User: What is the target?

Model: It is a YHS domain-containing (seleno)protein from Geothrix, possibly just one domain of it.

User: Here are the target and a 74-residue minibinder.

Target: MSRKIPTILFALGLITTGLLAHTATAMTPSARTMNLLGPNVGVEGYDPVSYWSEGGSKPMQGTIKLTYNHAGVNYRFVNEKNLETFKMSPERFLPQYGGYCAWAIGAINQRVDVNPNHYVIRDGKLYLFFSDANIVTHDFWKKDTVALIEKGDAAYGKLLAE

Starting binder: MEELSRSEIQRILREMAEIIENVENGSILIFRAYHILVEDGSPSKAREVLEQKLSPEKAEKMLDLLRELVEASQ

Co-folded model of the target and the binder:
Amino acid sequence: MSRKIPTILFALGLITTGLLAHTATAMTPSARTMNLLGPNVGVEGYDPVSYWSEGGSKPMQGTIKLTYNHAGVNYRFVNEKNLETFKMSPERFLPQYGGYCAWAIGAINQRVDVNPNHYVIRDGKLYLFFSDANIVTHDFWKKDTVALIEKGDAAYGKLLAE
Amino acid sequence: MEELSRSEIQRILREMAEIIENVENGSILIFRAYHILVEDGSPSKAREVLEQKLSPEKAEKMLDLLRELVEASQ
């Protein structure tokens, strides 16, 4: 049984499909590094472009009807213009730390969910923050921003390397 | 290993926020104490750092919260 393939394929001059390099890439987002709504929705379903001047500088929920998959994550958009803008440079519009709370990553090395309406853009990077009825972690983060970015970058870099 | 639940993390963040509400550089204080626990494994050193800016009662409460985070991440 195991000897049927090599001789016939070799004798018939068949090109093994293995030589054409099957670049079977399974890009599955990891919940360990990405803050996902349900199985694979990024940024809590908010339009990642809407945060930026190109998208009106006001975070807005996207619609499921305008969805684009990037690296295994489904992103939703308010309109086709934002969708097309995102497609040209996806990583430019995405929040730091996979969309986890920037304060929690920097201060206590924890992956904490966010309220997508609490954000800051600094030095061309988008940061999101946790909030509830009593606190908004942005209020603590902004008091020690440079240090918390440095610490958050280090902590998240370790998380990615694991 | 074991991860804290979403509601447990939210409780911890709320209690930490209350403790540092009027503390200058409170987030850095938390960071320093957290990493002493992780790297040195020394509650007494972490408490000492916390007490630079917190009352003994608040420092002990913060230490308990930080131990919850450290134990869950190991």

Where do they meet?

Model: The site combines helical target residues, including Trp103, Ile108, Phe140 and Lys151, with loops bearing Val112, Asp113, Phe130 and Ile135. The binder approaches mainly through its first two helices. Every structure and outcome discussed here is computed, not measured. Each variant is compared with the parent, the best design up to that point.

User: What does Y34L do?

Model: Y34L leaves predicted binding about level, so the parent stays. Tyr34, in binder helix 2, lies against the target's Ile108 and Asn109. Leucine keeps only Ile108, suggesting that the Asn109 contact adds little.

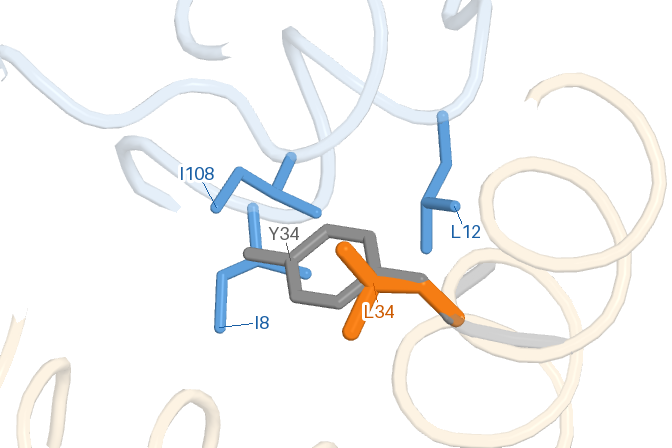
Y34L near target Ile108, Ile8 and Leu12, with the old binder laid onto the new pose, the old side chain gray, the new orange and target residues blue. The close-ups each come from a single predicted structure, whose polar contacts are dashed; the description keeps to bonds found in a majority of the models.

User: And R14N/S27L/F31T?

Model: R14N/S27L/F31T is expected to be a weaker binder. In the parent, Arg14 of helix 1 touches target Asn134, while in helix 2 Ser27 hydrogen-bonds to target Trp103 and Phe31 rests against target Lys151. The variant cannot be placed reliably. Leucine cannot make serine's side-chain hydrogen bond, but any of the three substitutions could be responsible.

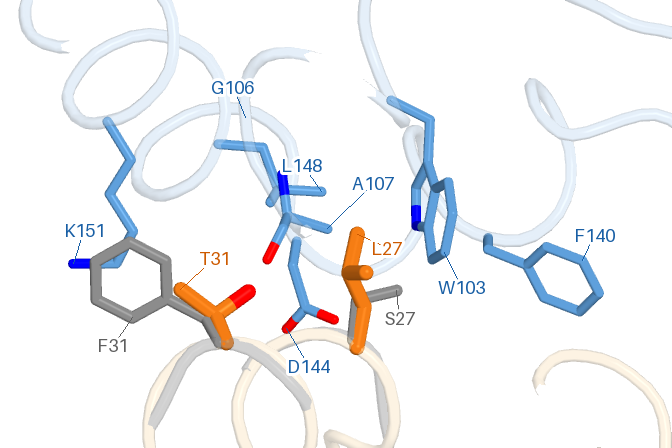
S27L and F31T, overlaid on the parent's pose, near target Trp103, Leu148 and Lys151.

User: What about L13E/N25V/I28L?

Model: L13E/N25V/I28L is predicted to diminish binding sharply, and its position on the target is uncertain. The parent's Leu13, in helix 1, nestles among target Trp103, Val112, Phe130 and Thr137, while its loop residue Asn25 and helix 2 residue Ile28 meet target Asp144. Burying a charged glutamate in that largely nonpolar pocket is a plausible cost, though it is not tested alone.

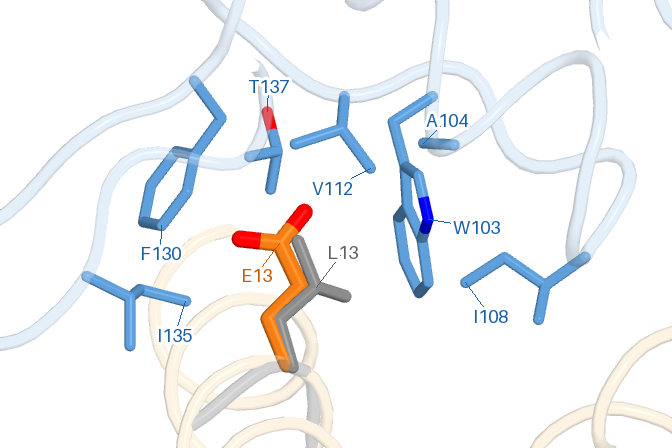
L13E, overlaid on the parent's pose, among target Trp103, Val112, Phe130 and Thr137.

User: How does I9V/I20P/N25H fare?

Model: I9V/I20P/N25H is inferior by the score, with no dependable docking. Binder Ile9 only grazes target Arg111 and Val112, Ile20 leans on target Phe140, and Asn25 hydrogen-bonds to target Asp144. Proline lacks a backbone NH and may distort the end of helix 1, but the effects cannot be separated.

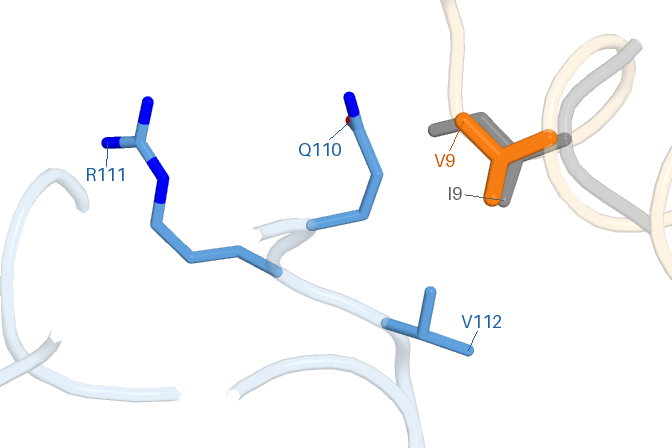
I9V beside target Gln110, Arg111 and Val112.

User: What happens with L13Y?

Model: With L13Y the modelled interface deteriorates, and no clear binding geometry emerges. Tyrosine brings a rigid ring and a polar hydroxyl to the target pocket around Trp103 and Phe130, which probably accommodates leucine more easily.

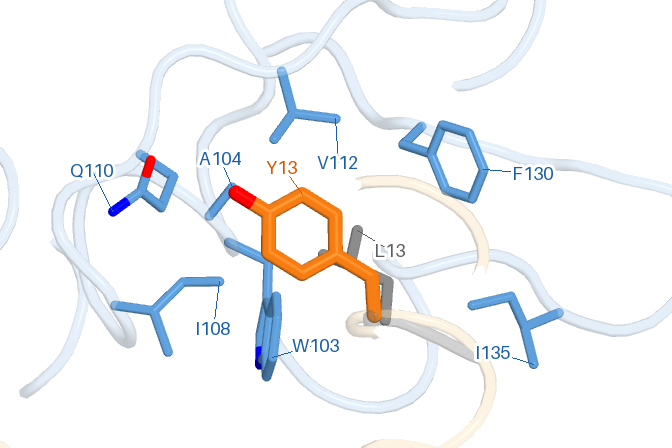
L13Y, overlaid on the parent's pose, among target Trp103, Ile108, Val112 and Phe130.

User: And L69Y?

Model: L69Y is expected to be a weaker binder. Leu69 reaches from binder helix 4 to the target's Ile108 and Gln110. The variant's placement is unreliable, so crowding by the larger ring is only a guess.

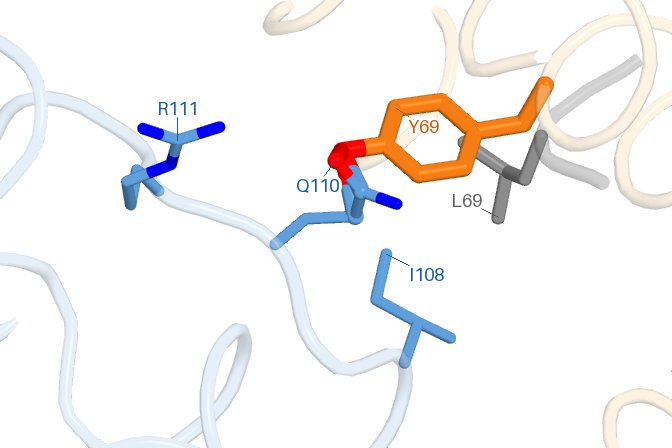
L69Y beside target Ile108, Gln110 and Arg111.

User: What does S27T do?

Model: S27T is predicted to diminish binding, leaving the arrangement of the complex in doubt. Binder Ser27 fits against target Trp103 and Leu148 and hydrogen-bonds to the tryptophan. Threonine retains a hydroxyl, so the likelier problem is its extra methyl group in a tight space.

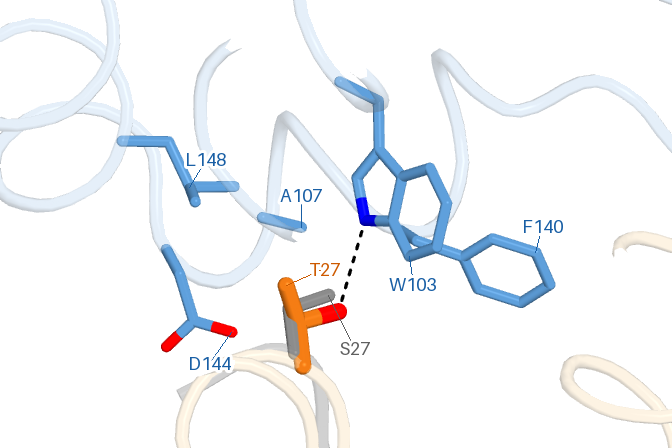
S27T near target Trp103, Phe140 and Leu148.

User: What about A17S?

Model: A17S is essentially tied by the score and is not carried forward. Like alanine, serine at this helix 1 position touches target Ile135 and Phe140, and binder Ile28 picks up target Leu148. The hydroxyl seems tolerated, with little to offer these nonpolar neighbors.

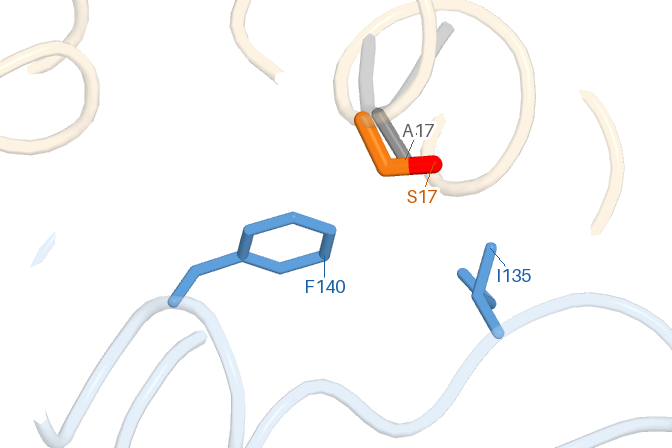
A17S beside target Ile135 and Phe140.

User: How does R6K/I9L/N25G fare?

Model: R6K/I9L/N25G is predicted to boost binding and becomes the parent. In helix 1, Lys6 preserves arginine's salt bridge to target Asp113, and Leu9 settles against target Gln110 and Val112, where isoleucine makes only glancing contact. Gly25 gives up the hydrogen bond to target Asp144, while binder Ile28 gains target Leu148. Closer packing at position 9 could explain the gain, but no substitution is isolated.

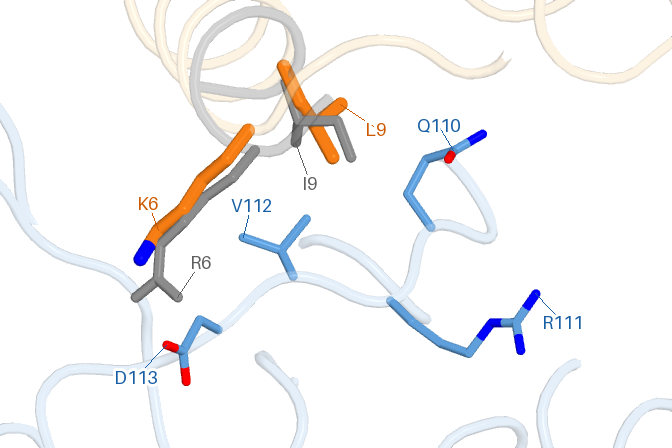
I9L and R6K along target Gln110, Arg111, Val112 and Asp113.

User: And S27M?

Model: S27M makes the modelled interface deteriorate severely, with no trustworthy placement. Methionine removes the hydroxyl and puts a long chain beside target Trp103 and Leu148. Together with the threonine result, this suggests there is little room beyond serine.

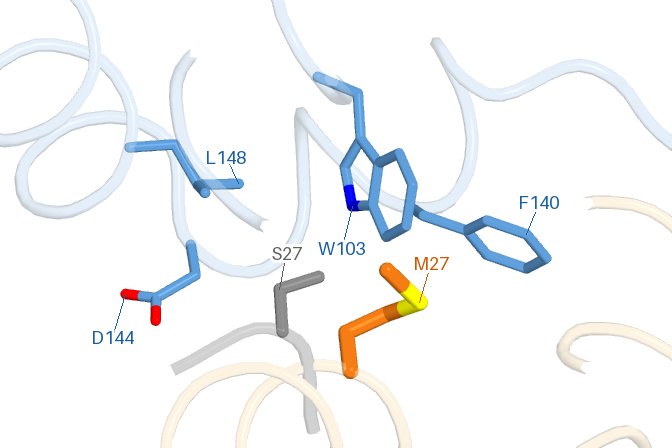
S27M near target Trp103, Phe140, Asp144 and Leu148.

User: What happens with E21M?

Model: E21M is expected to be a much stronger binder and is the new parent. This residue, in the loop after binder helix 1, makes a backbone hydrogen bond to target Lys143 both before and after, so the contacts do not explain the gain. An uncharged side chain may be more comfortable near target Phe140.

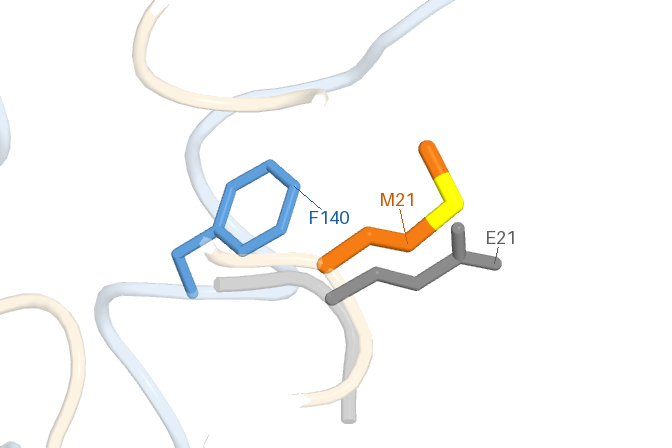
E21M beside target Phe140.

User: What does L13F do?

Model: L13F is far inferior by the score. The ring keeps target Trp103, Val112 and Phe130 and adds Ala104 and Ile108, but loses Thr137. Its neighbors in the binder shift too: Leu9 leaves target Gln110, Met16 leaves target Ile108, and Tyr34 trades target Asn109 for a hydrogen bond to Gln110. As with tyrosine, the ring seems too bulky, reaching new residues at the expense of the surrounding fit.

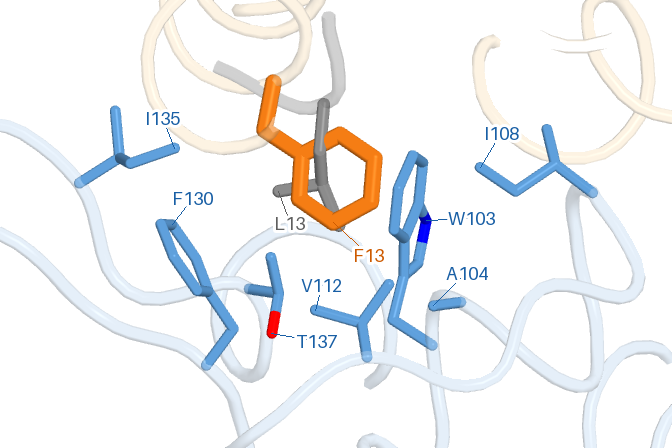
L13F among target Trp103, Ala104, Ile108, Val112, Phe130 and Thr137.

User: What about Q10P/M16D/L69F?

Model: Q10P/M16D/L69F is predicted to diminish binding greatly, and no reliable complex emerges. In the parent, Gln10 touches target Phe130, and Met16 and Leu69 both meet target Ile108. A proline within helix 1, a charge beside that isoleucine and a bulkier residue in helix 4 could each contribute.

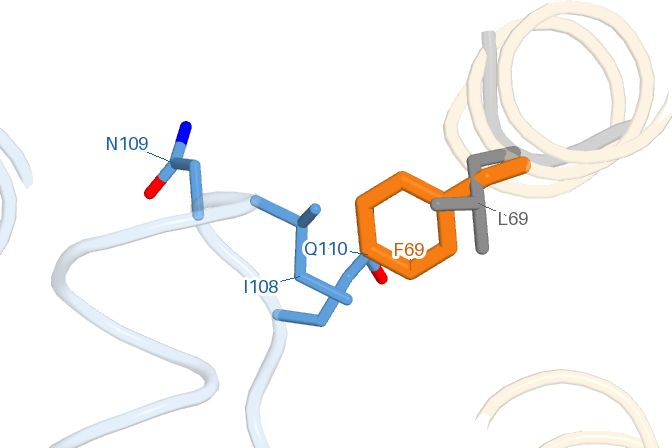
L69F, overlaid on the parent's pose, beside target Ile108, Asn109 and Gln110.

User: And Y34F?

Model: With Y34F the modelled interface holds steady, and the parent is retained. Phenylalanine keeps both target Ile108 and Asn109, so the hydroxyl looks dispensable. Given the leucine result, nonpolar contact with Ile108 may be all this position needs.

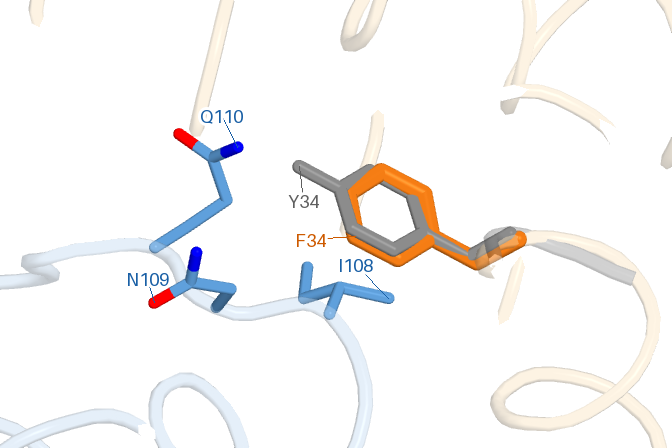
Y34F beside target Ile108, Asn109 and Gln110.

User: How does F31L fare?

Model: F31L is expected to be a weaker binder. Leucine still meets target Lys151 and adds Ala107, but binder Ile28 loses target Leu148 and Lys151, and Met21 loses its backbone bond to target Lys143. The broad ring may help seat this end of the binder.

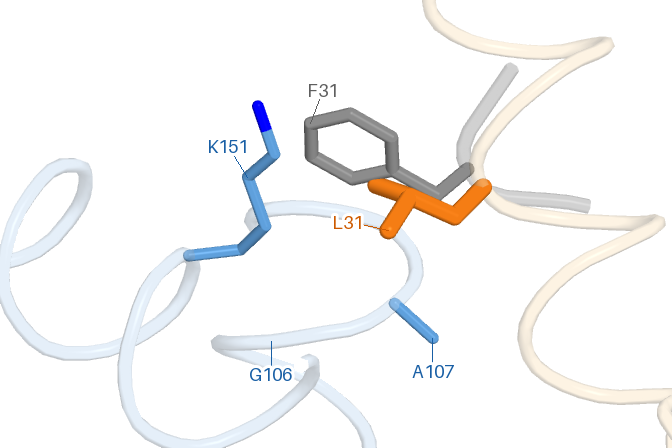
F31L near target Gly106, Ala107 and Lys151.

User: And F31K?

Model: F31K is far inferior by the score. Lysine also touches target Ala107 and Lys151, and binder Ile28 again loses Lys151. Besides removing the ring, it sets one positive charge beside another, which may be why it fares worse than leucine.

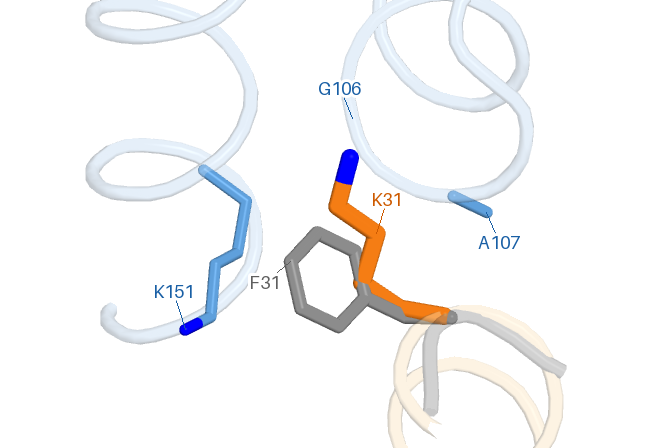
F31K near target Gly106, Ala107 and Lys151.

User: What happens with L9N/Q10Y/L69M?

Model: With L9N/Q10Y/L69M the modelled interface deteriorates markedly. Binder Tyr10 keeps target Phe130 and Met69 keeps target Ile108 and Gln110, but Asn9 finds no stable partner where leucine meets target Gln110 and Val112. That lost packing is the most visible suspect, although the other substitutions may share the blame.

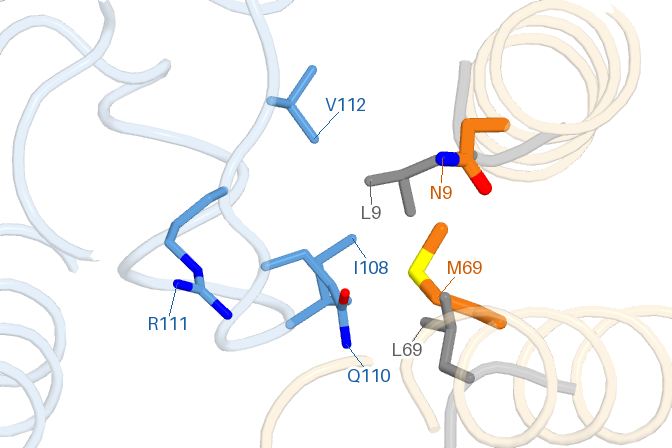
L69M and L9N near target Ile108, Gln110, Arg111 and Val112.

User: What does M21K do?

Model: M21K is predicted to diminish binding. Lysine keeps the backbone bond to target Lys143 and even adds contact with target Phe140, so the contacts alone do not account for the loss. Since glutamate also trails methionine, either charge may be unwelcome here.

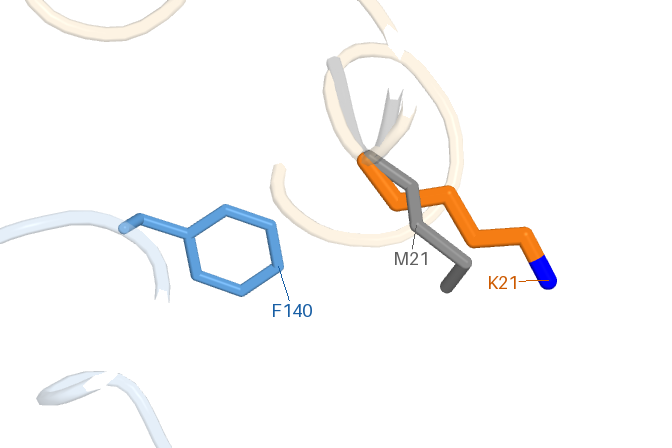
M21K beside target Phe140.

User: What about A17L?

Model: With A17L the modelled interface improves greatly, and the substitution is kept. Leucine retains alanine's contacts with target Ile135 and Phe140 and extends to Trp103. It probably fills a hydrophobic space that alanine and serine both leave open.

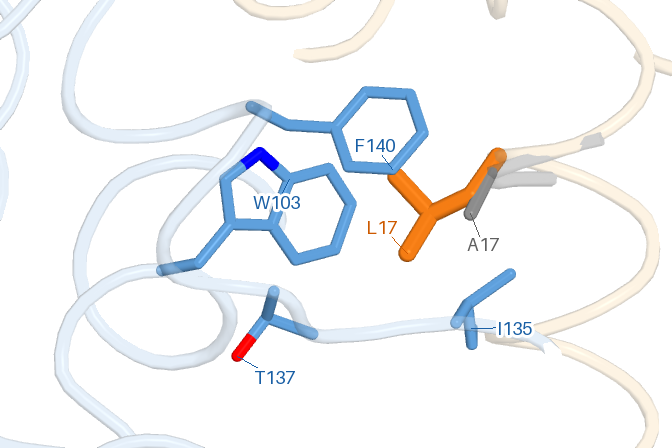
A17L among target Trp103, Ile135, Thr137 and Phe140.

User: Which design is best overall?

Model: The one carrying R6K/I9L/A17L/E21M/N25G. It is expected to be a much stronger binder than the starting design, and its interface is predicted with confidence.

Final binder: MEELSKSELQRILREMLEIIMNVEGGSILIFRAYHILVEDGSPSKAREVLEQKLSPEKAEKMLDLLRELVEASQ

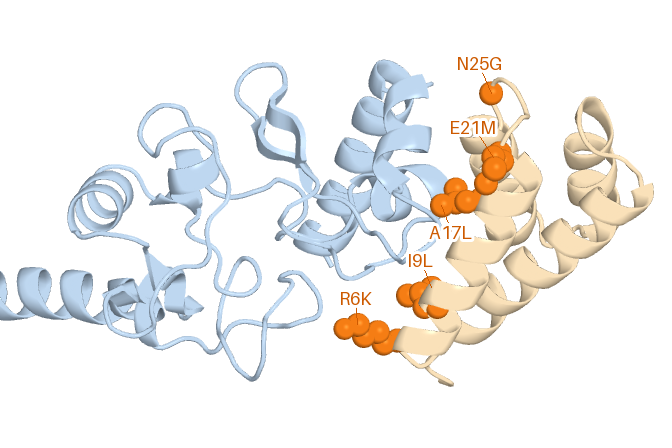
The whole final complex, with the target pale blue, the binder pale orange and side chains that differ from the start as orange spheres.

User: So what does this target want from a binder?

Model: The predictions favor a closely fitted hydrophobic core around target Trp103. In binder helix 1, that means leucine at 13, facing target Val112 and Phe130, and leucine at 17, facing target Ile135 and Phe140. In helix 2 they favor a small serine at 27, hydrogen-bonded to Trp103, and phenylalanine at 31 against target Lys151. Uncharged methionine is preferred at loop position 21.

Around this core, the binder's Leu9 meets target Val112, Ile20 meets Phe140, Ile28 meets Leu148 and Leu69 meets Ile108, while its Lys6 and Arg14 form salt bridges with target Asp113 and Asp132. Apart from position 69, these are varied only in combination, so their individual worth is less certain. Position 34 accepts tyrosine, phenylalanine or leucine.

The predictions argue against aromatic rings at 13, tyrosine at 69, side chains larger than serine at 27, charge at 21 and loss of the ring at 31, especially to lysine. More tentatively, they disfavor proline in helix 1 and acidic residues on its nonpolar face. Extra bulk is favored where there appears to be room, as at 17, and disfavored where the fit already looks snug, as at 13 and 27.